Fitting a helical minibinder to a CBS domain-containing protein

How does a small protein grip a surface that mixes oily side chains with charges of both signs? It has to shield nonpolar atoms from water without stranding polar groups that need partners. This is the problem posed by a largely helical site on the target, a CBS domain-containing protein from Spirochaetota.

Target sequence: MEKVKDILASKGTEVISVRPETGIMKALEVMAEHNIGAILVLDTSGEVAGIFSERDLARKIILKAHSCDTTLVGEIMTSKITYTDPSASIEDCMDLMTSHHFRHLPVKDNGKLVGLISIGDVVKALIERQGRIISQQAFEIGQNERKHTGAI

Starting binder, with 65 residues and two helices: SPLLTGFQIRRNFIRRFRYLLRKAKRGAARGESLATQRRINAQIKAAFRRYVRQTADAKALGIPD

The predicted pose of the binder on its target:
């Protein structure tokens, strides 16, 4: 697991989304149903209008006394979006996400939205890669030991 | 220990995680023993499990990021 495309292949490329006109209570319901901490907000053309997150809820609804019953996702979402692409390394994604405090990165391929990755996805991918490196080295050490101890 | 914010939990984890990943990469390049590499990998996994637990606990208690 070395690139963003490997994460997408592992977790799937389904894009779970809501509209800017979606009420925040409905958006929270969709987020809870899919066990996600952020959800993409897409317009009718399928372009990314923004991201709505648990952070936005805490900061913009609770602290600013907005009504959960009447507030739309488009009114409080984060609309300044940084994208990554399938060819990006997962290490560079971790560096980008940690230095800018991004918890999620939308993924575009040739202008088309193809997924969303989280810092948890990147960490899991890096842990899996380390496990594969160790397993491969253990296999190679076992091959060398059989060659040296099994010789005539 | 005092309660940590979601930001502090993430920051602490990422610092430890990056350190351990660098240590694993350098050790593999120097030919460190398989036992040492497995120990570092176990530390990486333990750090991630702690991060997941701390994040879940903070969310359940309503602690902000």
């Amino acid at each position: 697991m070395e690139k963003v495309k490997d994460i997408l292949a592992s977790k799937g490329t389904e894009v779970i989304s809501v509209r800017p006109e979606t009420g925040i209570m409905k958006a929270l319901e969709v987020m809870a149903e899919h066990n996600i901490g952020a959800i993409l907000v897409l317009d009718t053309s399928g372009e990314v209008a923004g991201i709505f997150s648990e952070r936005d809820l805490a900061r913009k609804i609770i602290l600013k006394a907005h009504s959960c019953d009447t507030t739309l996702v488009g009114e409080i979402m984060t609309s300044k979006i940084t994208y990554t692409d399938p060819s990006a390394s997962i290490e560079d994604c971790m560096d980008l996400m940690t230095s800018h405090h991004f918890r999620h990165l939308p993924v575009k391929d040739n202008g088309k939205l193809v997924g969303l990755i989280s810092i948890g996805d990147v960490v899991k991918a890096l842990i899996e890669r380390q496990g594969r490196i160790i397993s491969q080295q253990a296999f190679e050490i076992g091959q060398n030991e059989r060659k040296h101890t099994g010789a005539i | 220990s005092p309660l940590l914010t979601g930001f502090q939990i993430r920051r602490n984890f990422i610092r430890r995680f990056r350190y351990l990943l660098r240590k694993a990469k350098r050790g593999a390049a120097r030919g460190e023993s398989l036992a040492t590499q497995r120990r570092i990998n176990a530390q990486i996994k333990a750090a991630f499990r702690r991060y997941v637990r701390q994040t879940a606990d903070a969310k359940a208690l309503g602690i902000p990021d």

Nothing here is measured; structures and binding outcomes alike are predictions. Each mutant is made by editing the incumbent, the best binder so far.

Problem 1. Binder Ile14, in the first helix, rests against target Met94, Thr98 and Ile119. Where does the Ile14Leu mutant land relative to the starting design?

Solution. Above it in predicted binding, so it becomes the incumbent. Leucine touches the same residues, while binder Arg18 gains contact with target Met94 and Thr98, and binder Lys59 loses its salt bridge to target Glu54. Moving the side chain's branch outward may ease local packing.

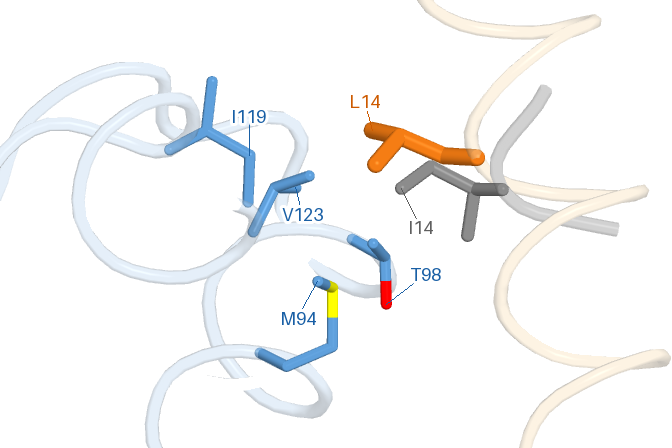
Ile14Leu beside target Met94, Thr98, Ile119 and Val123, with the old side chain gray, the new one orange and target residues blue. In every panel, a dashed line is a polar contact in that particular model; the text goes by what most predictions agree on, which may be fewer bonds.

Problem 2. Binder Phe17, in the first helix, lies against target Met94, Val123, Leu126 and Ile127. Is it true that Phe17Ile would leave binding unaffected?

Solution. No, predicted binding drops sharply, and no reliable bound arrangement emerges. Isoleucine probably cannot span this nonpolar patch as the broad ring does.

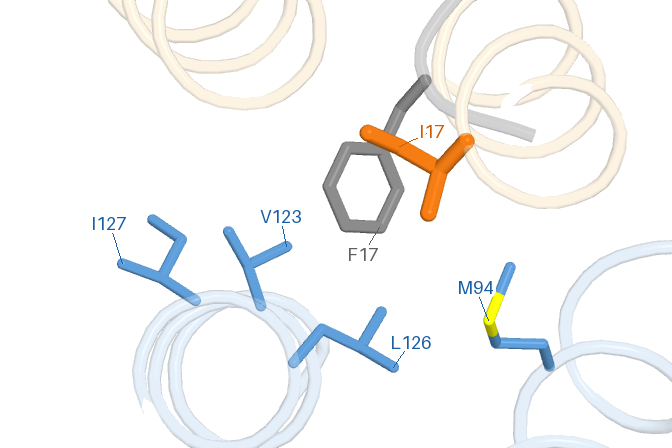
Phe17Ile with target Met94, Val123, Leu126 and Ile127.

Problem 3. Binder Phe7, in the first helix, grazes target His101, while binder Asn41, in the second, meets target Ile134. Is Phe7Tyr with Asn41His deleterious?

Solution. No; the pair is predicted to be highly advantageous, and both edits carry forward. Binder Tyr7 makes no lasting contact, but His41 hydrogen-bonds to the backbone of target Ile127 and Gly131 and lies against Gln130, Gly131 and Ile134. A ring offering both packing and polar bonds plausibly explains the gain, though neither edit is tested alone.

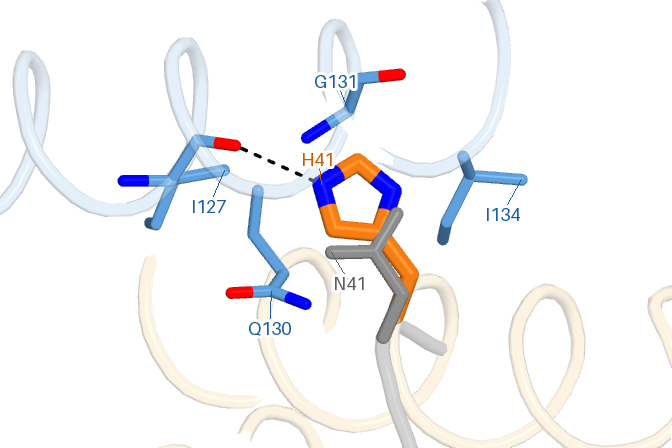
Asn41His with target Ile127, Gln130, Gly131 and Ile134.

Problem 4. Binder Ile44, in the second helix, touches target Ile127. Is Ile44Met tolerated without loss of affinity?

Solution. No, much of the predicted affinity is lost, and the binder's placement becomes uncertain. Both side chains are nonpolar, and the contacts do not explain the loss in this background.

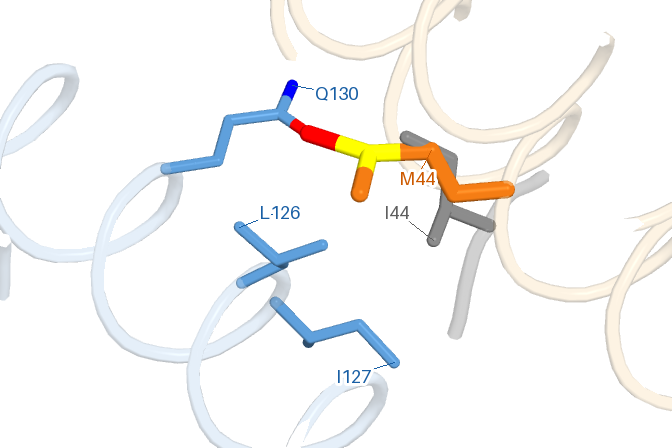
Ile44Met with target Leu126, Ile127 and Gln130.

Problem 5. In the second helix, binder Gln37 touches target Ile134 and hydrogen-bonds to Gln137, while binder Arg38 skims target Ile134 and Ala138. Where does Gln37Leu with Arg38Phe land?

Solution. Far below the incumbent in predicted binding. Both new side chains touch target Ile134, but the bond to Gln137 disappears, as do binder His41's bonds to the target backbone and binder Lys45's contact with target Ile127. Extra oily surface seems a poor exchange for these polar residues.

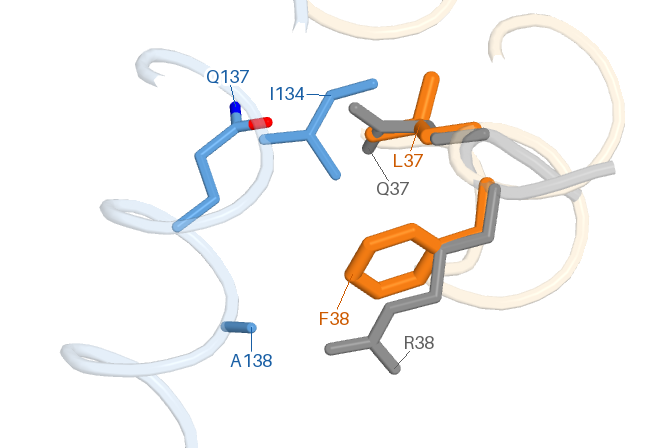
Gln37Leu and Arg38Phe with target Ile134, Gln137 and Ala138.

Problem 6. Binder Leu34, early in the second helix, nestles against target Gln137, Ala138 and Ile141. Would Leu34Arg leave binding unaffected?

Solution. No, computed binding falls steeply, with no dependable complex. A long, charged side chain probably suits this mostly nonpolar spot poorly.

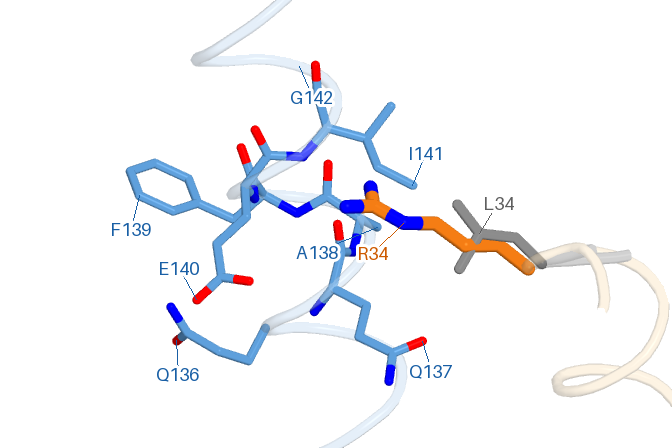
Leu34Arg overlaid on the incumbent's pose, near target Gln137, Ala138 and Ile141.

Problem 7. Binder Leu34 covers that same spot, while Lys59, late in the same helix, only brushes target Glu54. Is Leu34Asp with Lys59Thr deleterious?

Solution. Yes, severely so in the prediction, which yields no trustworthy placement. Putting a carboxylate beside target Ile141 is the likelier cause, although the second edit may contribute.

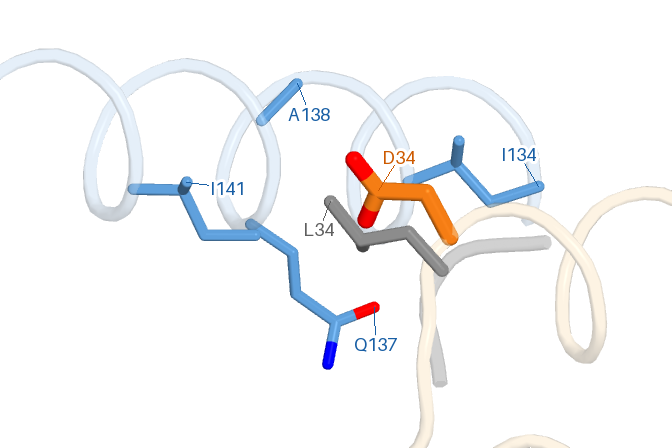
Leu34Asp with target Ile134, Gln137, Ala138 and Ile141.

Problem 8. In the first helix, binder Arg10 touches target Arg103 and lies near target Arg55, and binder Phe17 covers its nonpolar patch. Binder Lys25 forms a salt bridge with target Glu91, close to target Arg129. Are Arg10Ala, Phe17Leu and Lys25Ile tolerated together?

Solution. No, predicted affinity falls a long way. The binder shifts, its Tyr7 hydrogen-bonds to target Arg55, and all three new side chains scarcely reach the target. Any relief from like-charge repulsion seems outweighed by lost packing and the lost salt bridge.

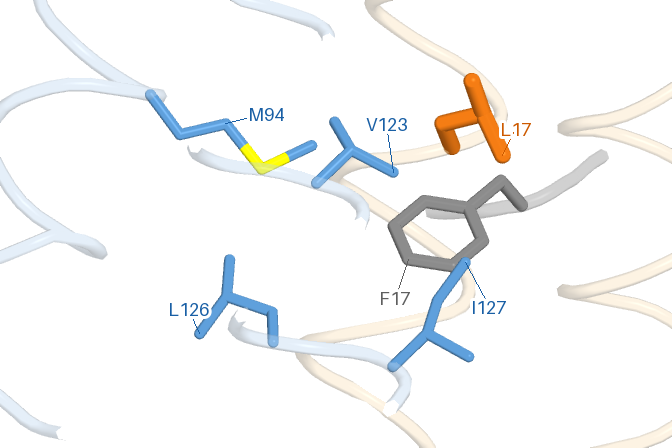
Phe17Leu with target Met94, Val123, Leu126 and Ile127.

Problem 9. Binder Arg10 meets target Arg103, binder Leu14 touches target Thr98 and Ile119, and binder Phe17 spans its patch. Where does a mutant with Arg10Glu, Leu14Glu and Phe17Leu land?

Solution. Far below the incumbent, by prediction. In a shifted arrangement, binder Glu10 forms a salt bridge with target Arg103 and binder Glu14 hydrogen-bonds to target His101, but binder Leu17 retains only target Met94. The new polar links apparently cannot replace the nonpolar packing.

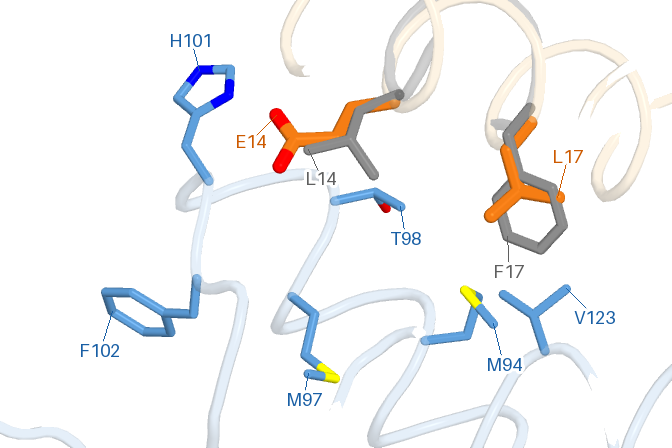
Leu14Glu and Phe17Leu near target Met94, Thr98, His101 and Val123, with the old binder overlaid on the new pose.

Problem 10. Binder Lys45, in the second helix, leans on target Ile127. Is it true that Lys45Tyr would leave binding unaffected?

Solution. No, modelled binding drops heavily, and no convincing complex forms. A rigid ring may not fit where lysine's flexible chain does.

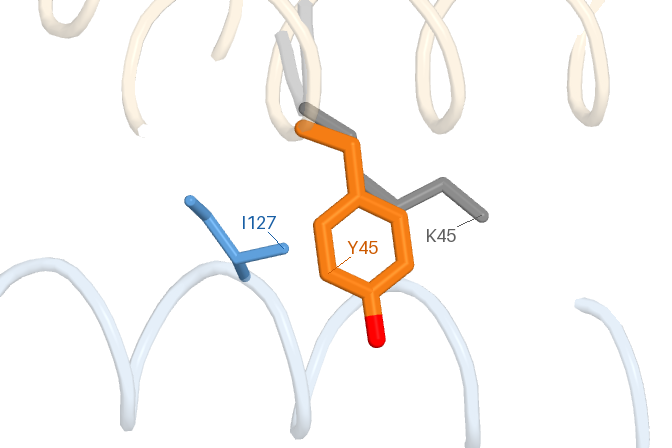
Lys45Tyr overlaid on the incumbent's pose, beside target Ile127.

Problem 11. Is Leu34Ser, at the binder's contact with target Gln137, Ala138 and Ile141, deleterious?

Solution. Yes, the predicted harm is large, and the binder finds no clear seat. Serine is uncharged, so loss of leucine's nonpolar bulk is the simplest inference covering serine, aspartate and arginine alike.

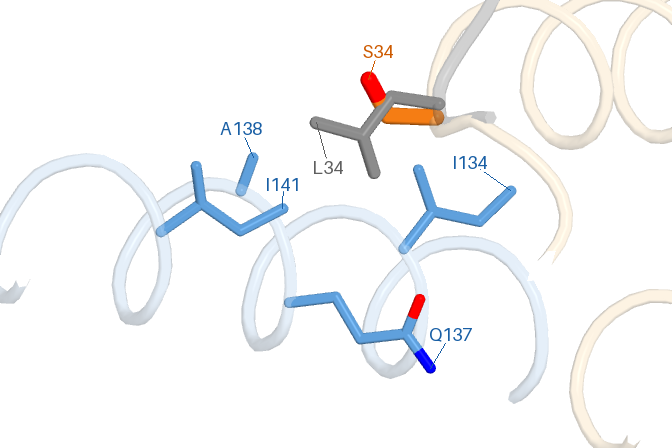
Leu34Ser overlaid on the incumbent's pose, near target Ile134, Gln137, Ala138 and Ile141.

Problem 12. Binder Arg38 makes only glancing contact with target Ile134 and Ala138. Is Arg38Met tolerated without loss of affinity?

Solution. No, expected affinity is much lower, with no reliable bound structure. Arginine's sparse contacts do not explain this.

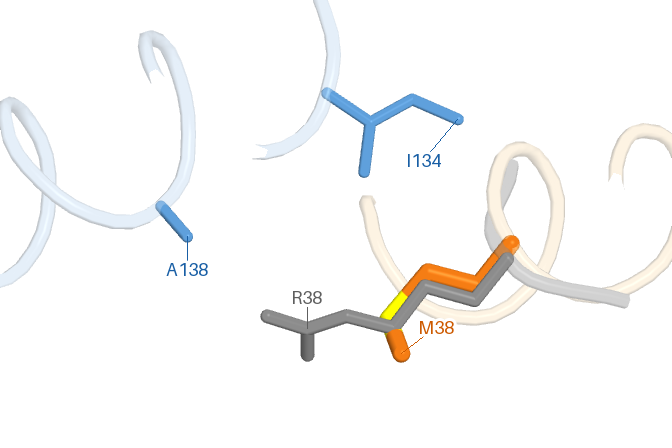
Arg38Met with target Ile134 and Ala138.

Problem 13. Binder Lys25 pairs with target Glu91, and Asp65, in the binder's terminal loop, pairs with target Arg103. Where does Lys25Asn with Asp65Arg land?

Solution. Far below the incumbent in computed binding. The binder shifts, its Asn25 hardly reaches target Gln130, and its Arg65 forms a salt bridge with target Glu54 and a backbone hydrogen bond to target Arg103. These links apparently fail to make up for the original charge pairs.

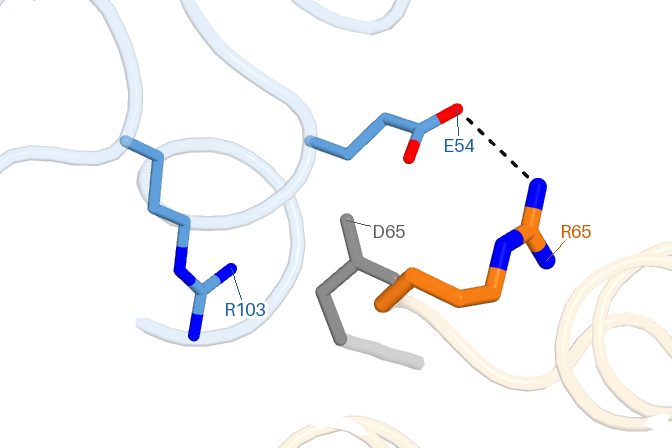
Asp65Arg with target Glu54 and Arg103.

Problem 14. Binder Ala24 touches target Gln130, and binder Lys25 pairs with target Glu91. In the second helix, binder Phe48 covers target Val123, Lys124 and Ile127. Would Ala24Leu, Lys25Glu and Phe48Met together leave binding unaffected?

Solution. No, predicted binding is far weaker, with no settled placement. Crowding at binder position 24 or loss of the ring at 48 could be responsible, but the edits are not separated.

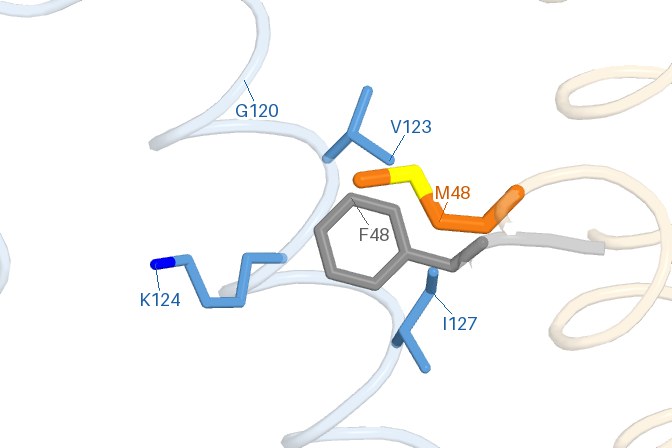
Phe48Met with target Gly120, Val123, Lys124 and Ile127.

Problem 15. Binder Phe17 and Ile44 meet target Ile127 from different helices. Is Phe17Tyr with Ile44Pro deleterious?

Solution. Yes, strongly so by prediction, and the bound geometry is unresolved. Proline may disrupt the second helix, while tyrosine may force a hydroxyl into an oily patch.

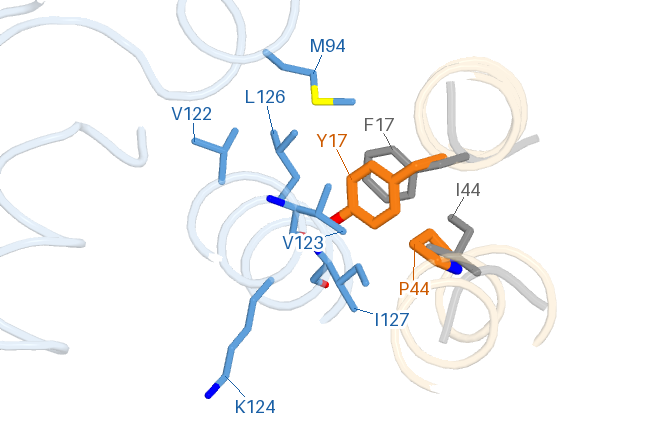
Phe17Tyr and Ile44Pro overlaid on the incumbent's pose, near target Met94, Val123, Leu126 and Ile127.

Problem 16. Binder Lys25 pairs with target Glu91, and binder His41 bonds to the backbone of target Ile127 and Gly131. Is Lys25Ala with His41Val tolerated?

Solution. No, modelled affinity falls greatly, leaving no credible complex. Valine has neither histidine's reach nor its polar ring, which may matter alongside the removal of lysine's charge.

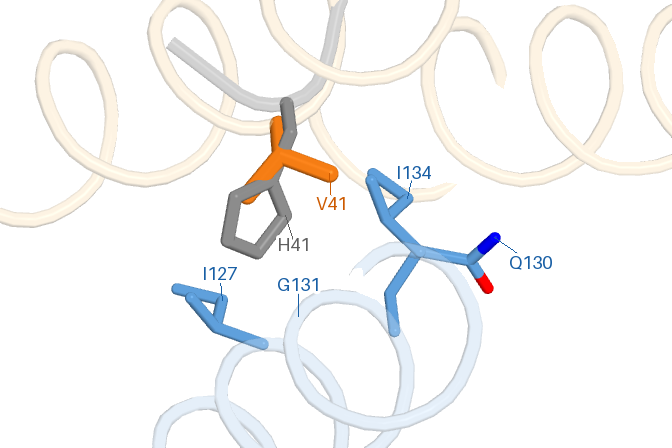
His41Val overlaid on the incumbent's pose, near target Ile127, Gln130, Gly131 and Ile134.

Problem 17. Binder Ala28 lightly touches target Gln130, Ile133 and Gln137, one turn beyond binder Lys25 and its bridge to target Glu91. Where does Lys25Glu with Ala28Arg land?

Solution. About on par in predicted binding, so the incumbent stays. Binder Glu25 has no steady partner and His41 loses its bonds to the target backbone, but binder Arg28 hydrogen-bonds to target Gln130 and lies along Ile133 and Gln137. The gains may offset the losses, or the lost bonds may matter little.

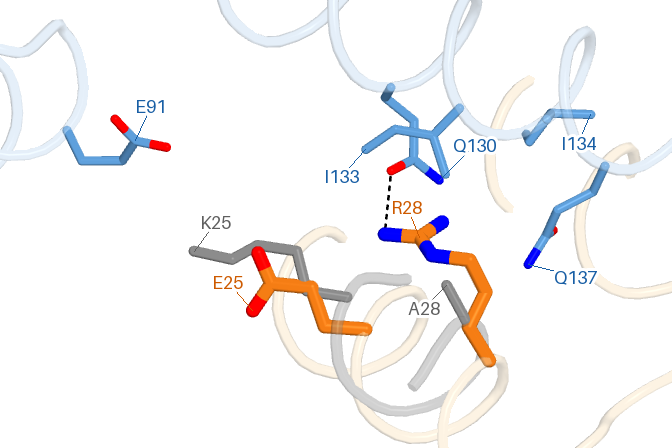
Ala28Arg and Lys25Glu with target Glu91, Gln130, Ile133 and Gln137.

Problem 18. Binder Phe17 covers its nonpolar patch, while binder Ala24 and Gln37 meet target Gln130 and Gln137, respectively. Is it true that Phe17Tyr, Ala24Gln and Gln37Leu would leave binding unaffected?

Solution. No, binding is expected to drop sharply, and no clear arrangement emerges. A buried hydroxyl, crowding and a missing hydrogen bond are all possible causes.

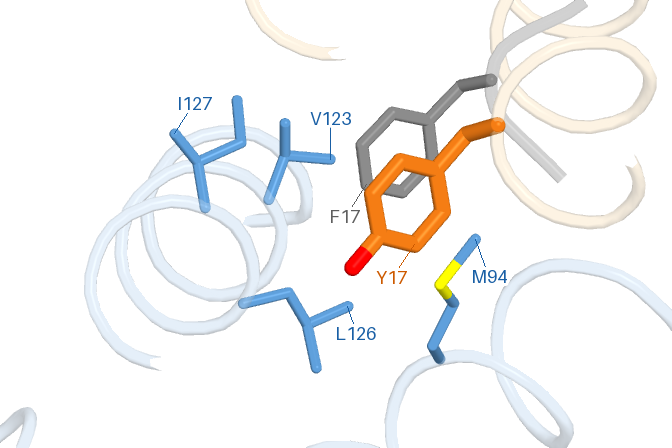
Phe17Tyr with target Met94, Val123, Leu126 and Ile127.

Problem 19. Binder Tyr7 and Gly27, in the first helix, have no lasting target contact, and binder Ile44 touches target Ile127. Is the combination of Tyr7Ser, Gly27Ala and Ile44Met deleterious?

Solution. No; it is predicted to be advantageous and becomes the incumbent. Binder Met44 reaches target Ile127 and Gln130, and binder Phe48 adds contact with target Gly120. Binder Ser7 grazes target Arg103, while binder Ala27 has no steady partner. Since Ile44Met alone fares far worse, its effect evidently depends on its companions; alanine may help by steadying the first helix.

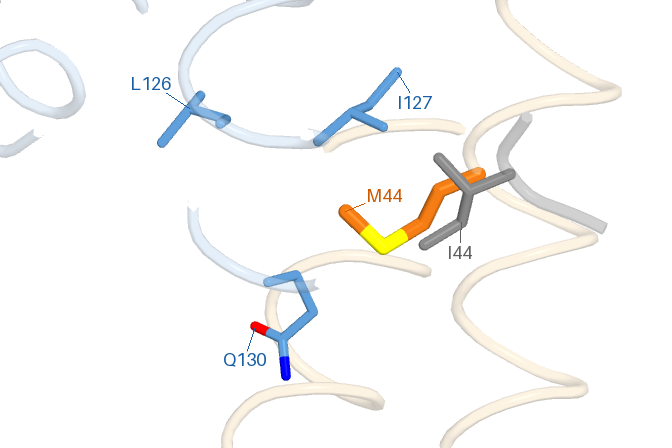
Ile44Met with target Leu126, Ile127 and Gln130.

This last mutant is the best overall and is predicted to bind far better than the start. It carries Phe7Ser, Ile14Leu, Gly27Ala, Asn41His and Ile44Met.

Final sequence: SPLLTGSQIRRNFLRRFRYLLRKAKRAAARGESLATQRRIHAQMKAAFRRYVRQTADAKALGIPD

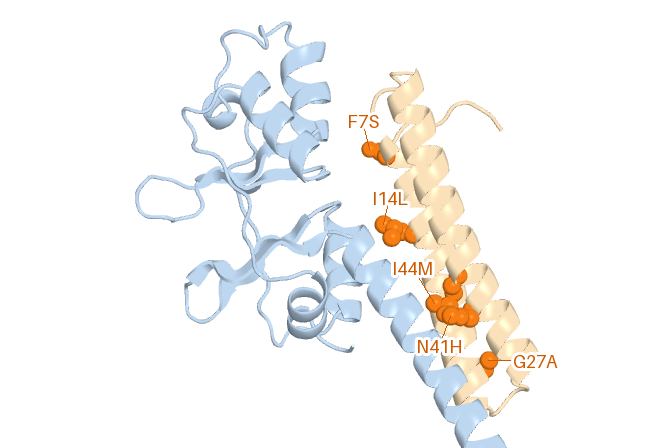
The final complex, with the target pale blue, the binder pale orange and side chains that differ from the start as orange spheres.

The predictions favor a binder that covers the target's nonpolar surface from Met94 and Ile119, through Val123 and Ile127, to Ile141. On the binder, that means leucine at 14 and 34 and phenylalanine at 17 and 48, though the ring at 48 is never tested alone. Histidine at 41 suits the target helix around Gly131, and methionine at 44 is favored only in the company of Ser7 and Ala27.

Around this core, the predictions favor keeping binder Gln37, Arg38 and Lys45, and the best design retains salt bridges from binder Arg18 and Asp65 to target Asp95 and Arg103. They disfavor smaller aliphatic residues at binder position 17, polar or charged ones at 34, and probably proline within the second helix. New charge pairs are not expected to repay the loss of nonpolar packing.